The binder, an antibody Fv, covers a compact surface on its target: a strand edge, the loops on either side of it, and the exposed faces of nearby helices. The target is a DUF3088 domain-containing protein from Vibrionaceae.

Target sequence: MKPILFVLKMPFQDEGESWICSHCALIEGAIQVNQSWEDHIDIRRIDFPKPRREVVELIGEDKQWLPVLILEDNVTLTDPIEIINYLASTFGGAKVHP

Starting Fv, VH then VL: VH: DVQLQESGPSLVKPSQTLSLTCSVTGDFDYKLVWSWIRKFPGNRLEYMGYVDGDGNTYYNPSLKSRISITRDTSKNQYYLDLNSVTTEDTATYYCANNNGDYWGQGTLVTVSA VL: DIVLTQSPATLSVTPGNSVSLSCRASQSVYRSLHWYQQKSHESPRLLIKYALYRVSGIPSRFRGRGRGTRFRLSINSVETEDFGMYFCQQSLLDPATFGGGTKLEIK

Predicted starting complex, target first:
């Protein structure tokens, strides 16, 4: 089963203003740099308003924070640096510079 | 299931090149990053480096450019060359996928005159 | 390199009792800290990944916790099959590094 990566679809509207999510933006940048990752992961871009049904179906209503990378053994990673470094360590590519 | 098997000489003389092969068999769904790890006498583990699906490599700086890791994708084989060995390179050598899910059984390499 | 310091070096326990093993990182590794078991003449076996998550097939008596620089592996009601070496490993920064290990032995 491919890892599933949920990120917020950007830009998104909240209270009449347009936003980006900084954590999701870092991941989207990493995906752009490491384009081969798209062959190995299921990237799903989720609308901002809750309930985020695709997320709820996989990890429950109490874990709707994004971004999230869902792996086997019920592993969920939510830190963008850890997500990017996991993908690079698993599938090759560039990691986040320290 | 994925199985890894290290092969190569068990005895290497100082100043020679240690050359090992990792053969990977079984059913795996995507390209993985493959790494070499060694365990010294006294239970110290050292991560040596990796090769990815495109052939890009990373080597531990502690090995001072003595290391080369390569792959043959047609054979699902991964190779370790360690140049100019000394007795301090005596260790059990393992191949593994980089995330540590699959390990070979390990091969003891003794460097001795 | 990120240094991982494991303590104690040796831990003697009577089967049935519980233990806790410590791993300290020289800088934050977030949750990118993993625990391995290695018995004599065997390859390392991944027990816990990302500080908290048991690998499939690992008994529930193994529990990991921690983040940042301080991590623990707990083994509740130690069984005779649990004796051996335990290593922590970080995967946040290359090169990945291992702790010096804790030997779990029968008291």
């Amino acid at each position: 089963m491919k890892p599933i990566l949920f990120v917020l679809k950007m830009p998104f509207q909240d209270e009449g203003e347009s936003w980006i999510c900084s954590h999701c933006a870092l991941i989207e940048g990493a995906i752009q740099v490491n384009q081969s990752w798209e062959d190995h992961i299921d990237i799903r871009r989720i609308d901002f308003p809750k309930p985020r049904r695709e997320v709820v179906e996989l990890i429950g209503e109490d874990k709707q924070w994004l971004p999230v990378l869902i792996l086997e053994d019920n592993v969920t990673l939510t830190d963008p640096i850890e997500i990017i470094n996991y993908l690079a360590s698993t599938f090759g590519g560039a990691k986040v510079h320290p | 299931d994925v199985q890894l098997q290290e092969s190569g000489p068990s005895l290497v003389k100082p100043s020679q090149t240690l050359s090992l092969t990792c053969s990977v068999t079984g059913d795996f769904d995507y390209k993985l990053v493959w790494s070499w790890i060694r365990k010294f006498p006294g239970n110290r583990l050292e991560y040596m480096g990796y090769v990815d699906g495109d052939g890009n490599t990373y080597y531990n700086p502690s090995l001072k450019s003595r290391i080369s890791i390569t792959r043959d994708t047609s054979k699902n084989q991964y190779y370790l060359d360690l140049n100019s060995v000394t007795t301090e390179d005596t260790a059990t050598y393992y191949c593994a996928n980089n995330n540590g899910d699959y390990w070979g059984q390990g091969t003891l390499v003794t460097v001795s005159a | 390199d990120i240094v991982l310091t494991q303590s104690p070096a040796t831990l003697s326990v009577t089967p049935g009792n519980s233990v806790s093993l410590s791993c300290r990182a020289s800088q934050s590794v977030y949750r990118s800290l993993h625990w391995y078991q290695q018995k004599s003449h065997e390859s390392p076996r991944l027990l816990i990944k990302y500080a908290l998550y048991r690998v499939s097939g690992i008994p529930s008596r193994f529990r990991g916790r921690g983040r940042g620089t301080r991590f623990r592996l707990s083994i509740n009601s130690v069984e005779t099959e649990d004796f051996g070496m335990y290593f922590c490993q970080q995967s946040l920064l290359d090169p990945a590094t291992f702790g010096g290990g804790t030997k779990l032995e029968i008291k």

Numbering is sequential along each chain. The structures and outcomes are all computed, not measured: every effect described here rests on a structure prediction model's score for the interface. Each mutant was built on the best design so far, and its edits were kept only if the prediction improved.

In the starting model, VH sat over the helical end of the site. V33 packed against target S89, T90 and F91, and its backbone hydrogen-bonded to the backbone of T90. K31 lay against target H40, D52 against G92, and N98 and N99 hydrogen-bonded to S89 and T90. VL covered the strand and an acidic stretch of the target that includes E72, D73, D79 and E82. There, K49 formed a salt bridge with D73, R31 and Y53 hydrogen-bonded to T76, and Y50 packed on L77 and Y86. At the far edge, VL D94 paired with target K95.

## Mutant 1: VL S32R

This edit replaced a small serine in CDR-L1 with arginine. Against the target, the S32R form was predicted to perform far worse than the best design so far, so S32 stayed. The serine had made two hydrogen bonds to target E82, one from its backbone and one from its side chain. With arginine, the model could not place the complex reliably, so there were no new contacts to read. The likeliest reason is size: opposite charge alone did not make up for a long side chain where a small one had fitted.

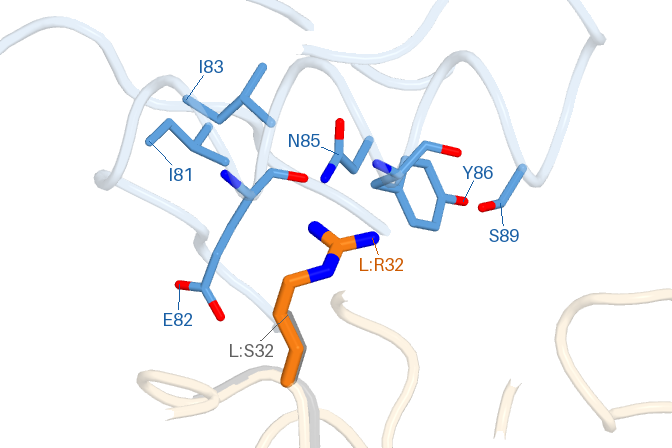
Close-up of VL S32R laid onto the earlier design's pose, with the old side chain in gray, the new one in orange and target residues including E82, N85 and Y86 in blue. In every panel, a dashed line is a polar contact in that particular model; a bond that most other predictions lack is treated as absent in the text.

## Mutant 2: VL Y30F

Also in CDR-L1, this edit removed only the hydroxyl of a tyrosine. By the model's reckoning, the Y30F variant was about as good a binder as the best design so far, and it was not carried forward. Y30 had packed on target D79, I81 and E82; F30 kept D79 and E82 but lost I81. The hydroxyl had made no hydrogen bond to the target, which probably explains why it was not missed.

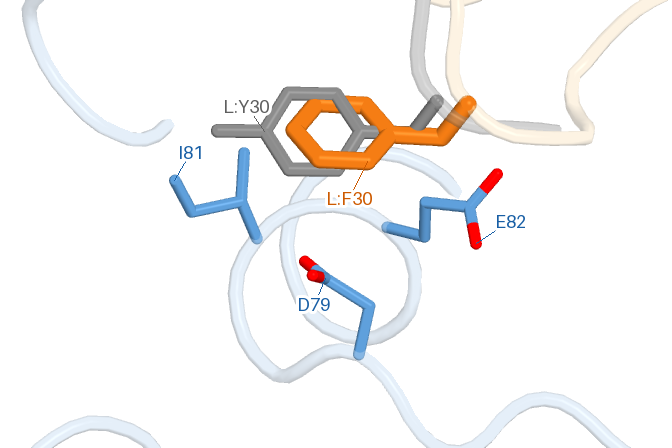
Close-up of VL Y30F with target residues D79, I81 and E82.

## Mutant 3: VH D52Q with VL Y53Q

One edit fell in CDR-H2, the other in CDR-L2. Against the target, the double variant was predicted to perform far worse than the best design so far, and both edits were dropped. D52 had packed on target G92. Y53 had done more, packing on N74 and V75 and hydrogen-bonding to T76 through both its side chain and its backbone. The mutant gave no dependable pose. Glutamine is polar but has no aromatic ring to cover N74 and V75, which may be part of the loss, though the pair cannot be separated here.

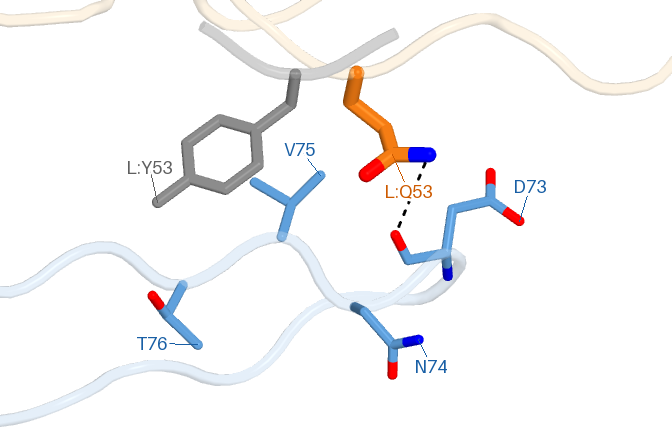
Close-up of VL Y53Q with target residues D73, N74, V75 and T76.

## Mutant 4: VH V33D with VL K49I

The first edit put an acid in CDR-H1, and the second took a positive charge out of the VL framework. Against the target, this form was predicted to perform far worse than the best design so far, and neither edit was kept. V33 had packed on target S89, T90 and F91, while K49 had packed on D73 and V75 and formed a salt bridge with D73. The modelled complex lost its definition. Both changes look unfavorable on simple grounds, a charge placed against F91 and a lost partner for D73, but their shares are unknown.

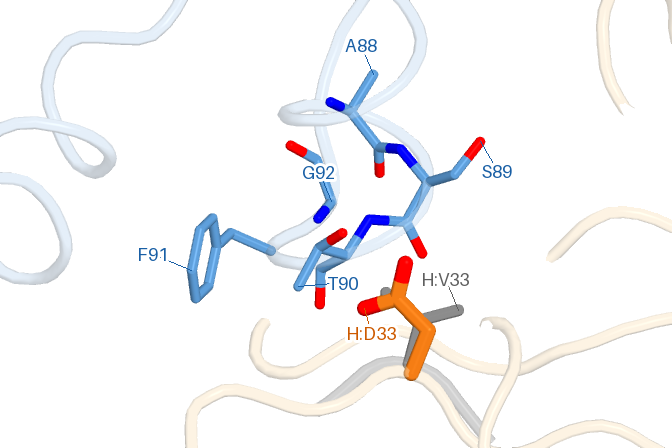
Close-up of VH V33D laid onto the earlier design's pose, with target residues A88, S89, T90, F91 and G92.

## Mutant 5: VH L32F

This edit exchanged one hydrophobic side chain in CDR-H1 for a larger, aromatic one. By the model's reckoning, the L32F variant was about as good a binder as the best design so far, which stayed unchanged. L32 had only grazed target T90, and F32 did the same. Elsewhere, VH D101 no longer sat close to the like-charged target E72, yet the prediction did not improve. With so little contact at position 32, a neutral result is unsurprising.

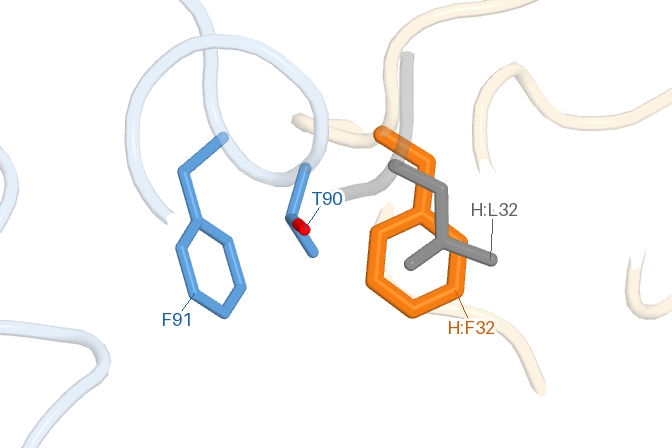
Close-up of VH L32F with target residues T90 and F91.

## Mutant 6: VH L32R with VL L52K

Here two leucines, one in CDR-H1 and one in CDR-L2, became basic residues. Against the target, the double variant was predicted to perform better than the best design so far, and both edits were carried forward. The contacts do not explain why. R32 touched T90 as lightly as L32 had, and position 52 of VL had no steady target contact before or after. Added positive charge may suit the acidic stretch of the target at longer range, but that is only an inference, and the credit cannot be divided between the two.

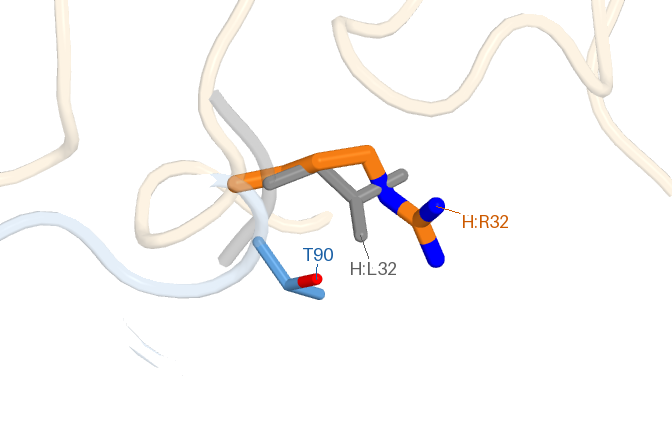
Close-up of VH L32R with target residue T90.

## Mutant 7: VH D52L with VL S32H

This mutant changed the CDR-H2 aspartate to leucine and the CDR-L1 serine to histidine. Against the target, it was predicted to perform far worse than the best design so far, so both original residues stayed. D52 had packed on target G92, and S32 had held E82 with its two hydrogen bonds. No trustworthy arrangement replaced them. Histidine, like arginine before it, is much bulkier than serine, which may have contributed, but the D52L edit could equally be to blame.

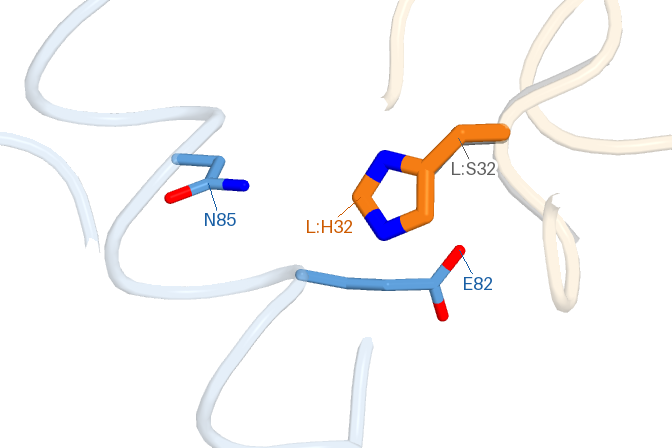
Close-up of VL S32H laid onto the earlier design's pose, with target residues E82 and N85.

## Mutant 8: VL V55L with VL D94G

Both edits were in VL, one in CDR-L2 and one in CDR-L3. By the model's reckoning, the double variant was a far weaker binder than the best design so far, and it was set aside. V55 had made only slight contact with target D73, whereas D94 had formed a salt bridge with K95. Glycine has no side chain to hold that lysine, a plausible source of some of the loss. The binding pose was too uncertain to show what V55L added.

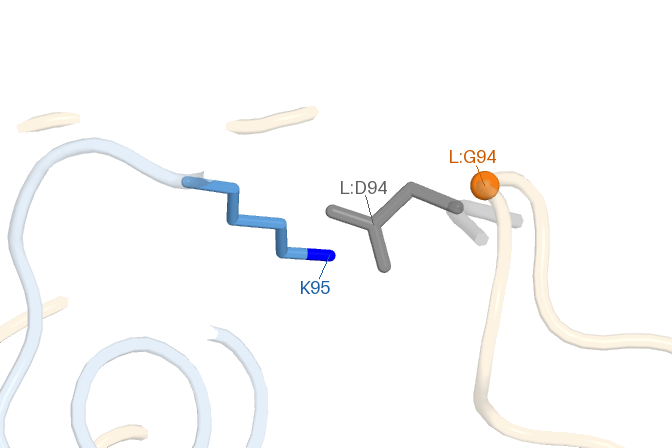
Close-up of VL D94G with target residue K95.

## Mutant 9: VH K31S with VL Y53H

The edits shortened a CDR-H1 lysine and replaced the CDR-L2 tyrosine with histidine. Against the target, this variant was predicted to perform far worse than the best design so far, and it was not kept. K31 had packed on target H40, a contact serine is probably too short to match. Y53 had covered N74 and V75 and hydrogen-bonded to T76. The model settled on no clear pose, so the damage cannot be assigned to either edit.

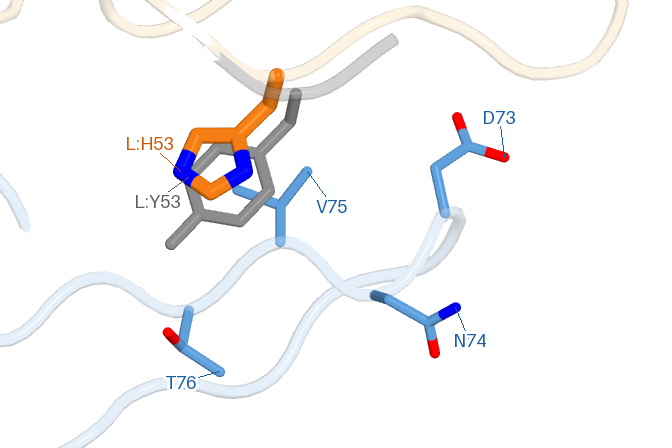
Close-up of VL Y53H with target residues D73, N74, V75 and T76.

## Mutant 10: VL L93Y

This edit placed an aromatic residue in CDR-L3. Against the target, the L93Y form was predicted to perform better than the best design so far, and it was carried forward. L93 had no steady contact with the target; Y93 packed on P98, near the target's C-terminus, and the neighboring L92 now packed on E82. The larger aromatic surface may account for the gain.

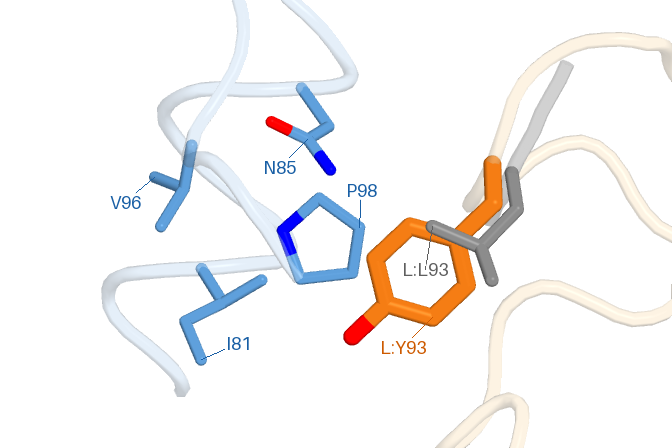
Close-up of VL L93Y with target residues I81, N85, V96 and P98.

## Mutant 11: VH D52L with VL Y93M

Leucine was tried again in CDR-H2, this time with methionine in place of the new CDR-L3 tyrosine. By the model's reckoning, the double variant was a far weaker binder than the best design so far, so D52 and Y93 remained. They had packed on target G92 and P98 respectively, and no reliable pose showed what became of either contact. D52L had now accompanied two large losses, which casts suspicion on it without isolating it.

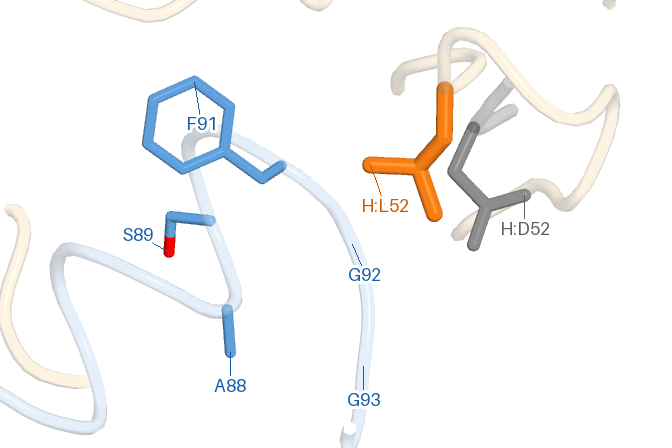
Close-up of VH D52L with target residues A88, S89, F91, G92 and G93.

## Mutant 12: VL Y30K

This edit returned to CDR-L1 and exchanged tyrosine for lysine. Against the target, the Y30K variant was predicted to perform better than the best design so far, and it was carried forward. Y30 had packed on target D79, I81 and E82. K30 gave up I81, kept the other two and added a salt bridge with D79. A positive charge between two acids is a sound explanation, and it fits the neutral result for phenylalanine, which brought no charge. The packing of Y93 on P98 disappeared, evidently at no net cost.

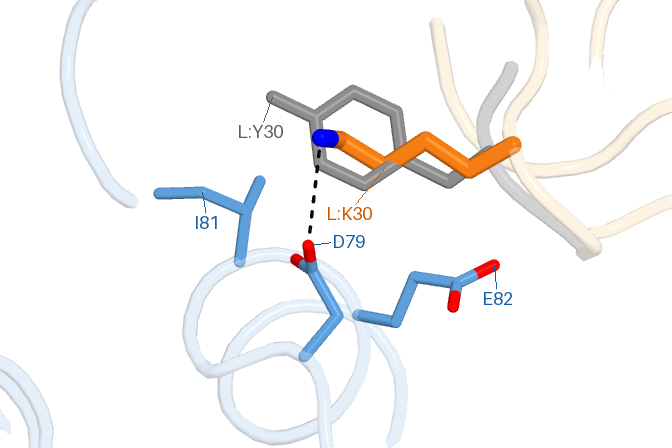
Close-up of VL Y30K with target residues D79, I81 and E82.

## Mutant 13: VL D94L

This edit replaced the CDR-L3 aspartate with leucine, on its own. Against the target, the D94L form was predicted to perform worse than the best design so far, and D94 was retained. Its salt bridge with target K95 gave way to a glancing touch. Leucine carries no charge to pair with the lysine, which probably accounts for the loss.

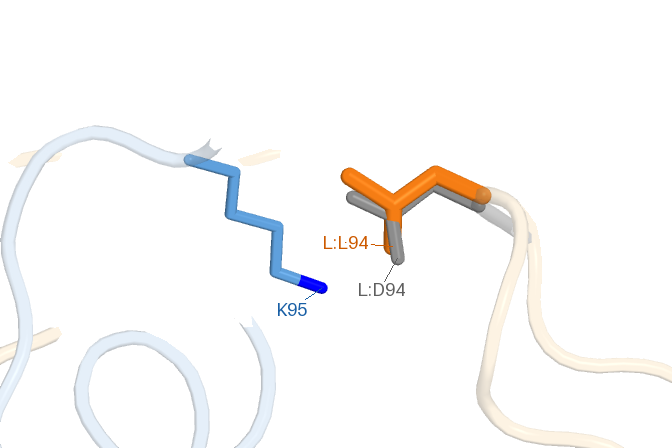
Close-up of VL D94L with target residue K95.

## Mutant 14: VL A96L

This edit enlarged a small hydrophobic residue in CDR-L3. By the model's reckoning, the A96L variant was about as good a binder as the best design so far, and it was not adopted. Neither alanine nor leucine made steady contact with the target. K30 regained packing on I81 and Y93 on P98, but the prediction did not move, so those contacts seem to count for little here.

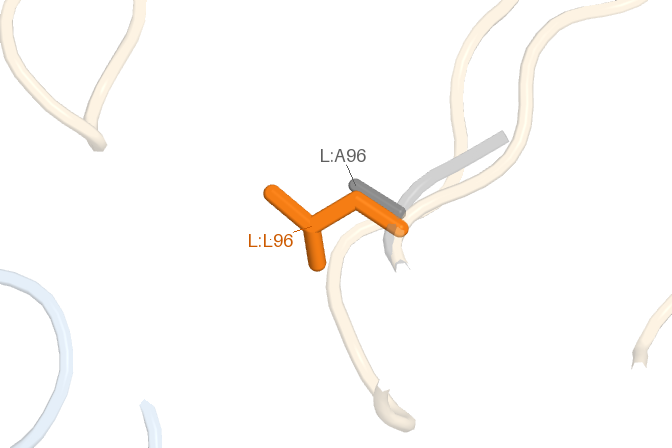
Close-up of VL A96L, where no target residue is close enough to be drawn.

## Mutant 15: VL Y53S

This edit cut the CDR-L2 tyrosine down to serine, with no second edit. Against the target, the Y53S variant was predicted to perform worse than the best design so far, and Y53 stayed. The tyrosine's packing on N74 and V75 and its hydrogen bonds to T76 were replaced by faint contact with D73, N74 and V75. Serine is polar but probably too small to cover the same surface.

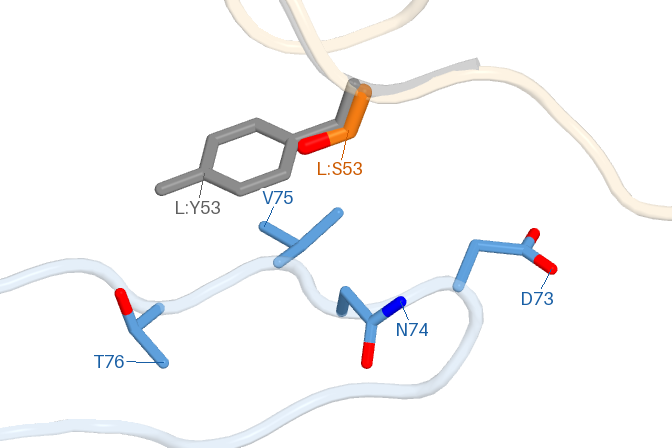
Close-up of VL Y53S with target residues D73, N74, V75 and T76.

## Mutant 16: VL V55A with VL D94L

D94L was tried once more, now with a smaller residue at position 55 in CDR-L2. Against the target, this form was predicted to perform worse than the best design so far, and neither edit was kept. A55 touched D73 as lightly as V55 had, while L94 again lost the salt bridge with K95. VL Y50 also stopped packing on V75. The D94L edit had been unfavorable alone, so it probably explains much of this result; V55A did not rescue it.

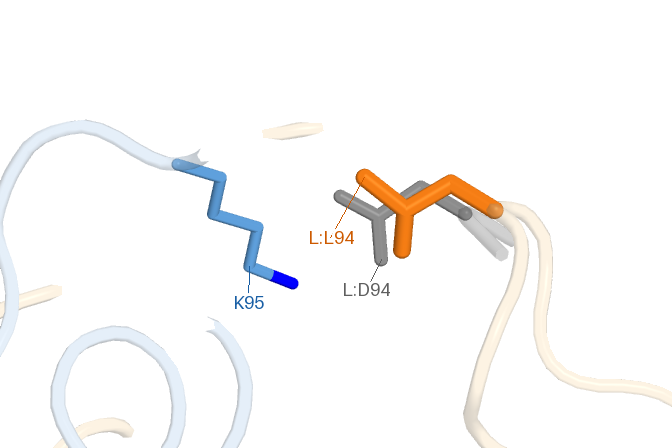
Close-up of VL D94L, from the mutant that also carried V55A, with target residue K95.

## The final design

The best design overall carried four edits, VH L32R and VL L52K, L93Y and Y30K, and was predicted to be far better than the starting Fv.

Final Fv, VH then VL: VH: DVQLQESGPSLVKPSQTLSLTCSVTGDFDYKRVWSWIRKFPGNRLEYMGYVDGDGNTYYNPSLKSRISITRDTSKNQYYLDLNSVTTEDTATYYCANNNGDYWGQGTLVTVSA VL: DIVLTQSPATLSVTPGNSVSLSCRASQSVKRSLHWYQQKSHESPRLLIKYAKYRVSGIPSRFRGRGRGTRFRLSINSVETEDFGMYFCQQSLYDPATFGGGTKLEIK

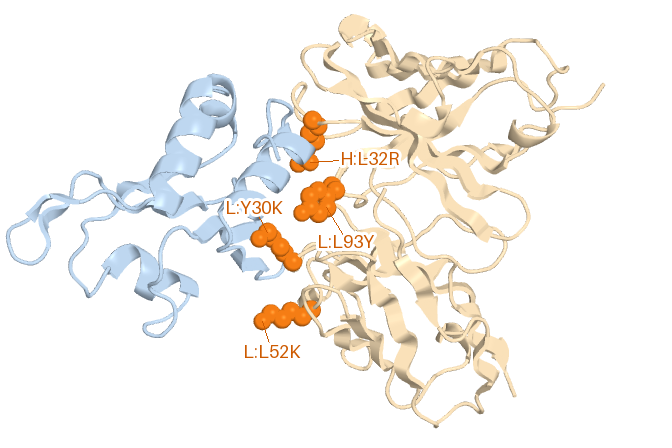
The whole final complex, with the target in pale blue, the binder in pale orange and the side chains that differ from the start as orange spheres.

## What this target wants from a binder

The predictions favor positive charge facing the target's acidic stretch. VL position 30 gave the clearest case: lysine paired with D79 and helped, while phenylalanine changed nothing. K49, which in the final model bridged both E72 and D73, fits the same idea, though its loss was tested only alongside V33D. The basic pair at VH 32 and VL 52 helped together, for reasons the contacts do not show.

Charge did not excuse poor fit. VL position 32 favored a small serine beside E82, and arginine there was strongly unfavorable. VL position 53 favored tyrosine, with a ring to cover N74 and V75 and a hydroxyl to reach T76; serine alone was worse, and glutamine and histidine failed in company. VL position 94 favored an acid to pair with K95.

On the VH side, the predictions favor keeping V33 against S89, T90 and F91, K31 on H40, and D52 beside G92, but every edit at these positions came with another, so the evidence is weaker. Tyrosine at VL 93 helped, yet its contact with P98 came and went without tracking the outcome, so the reason remains open. Overall, the predictions advise against bulk beside E82, against losing the aromatic ring over N74 and V75, and against leaving K95 without its acidic partner.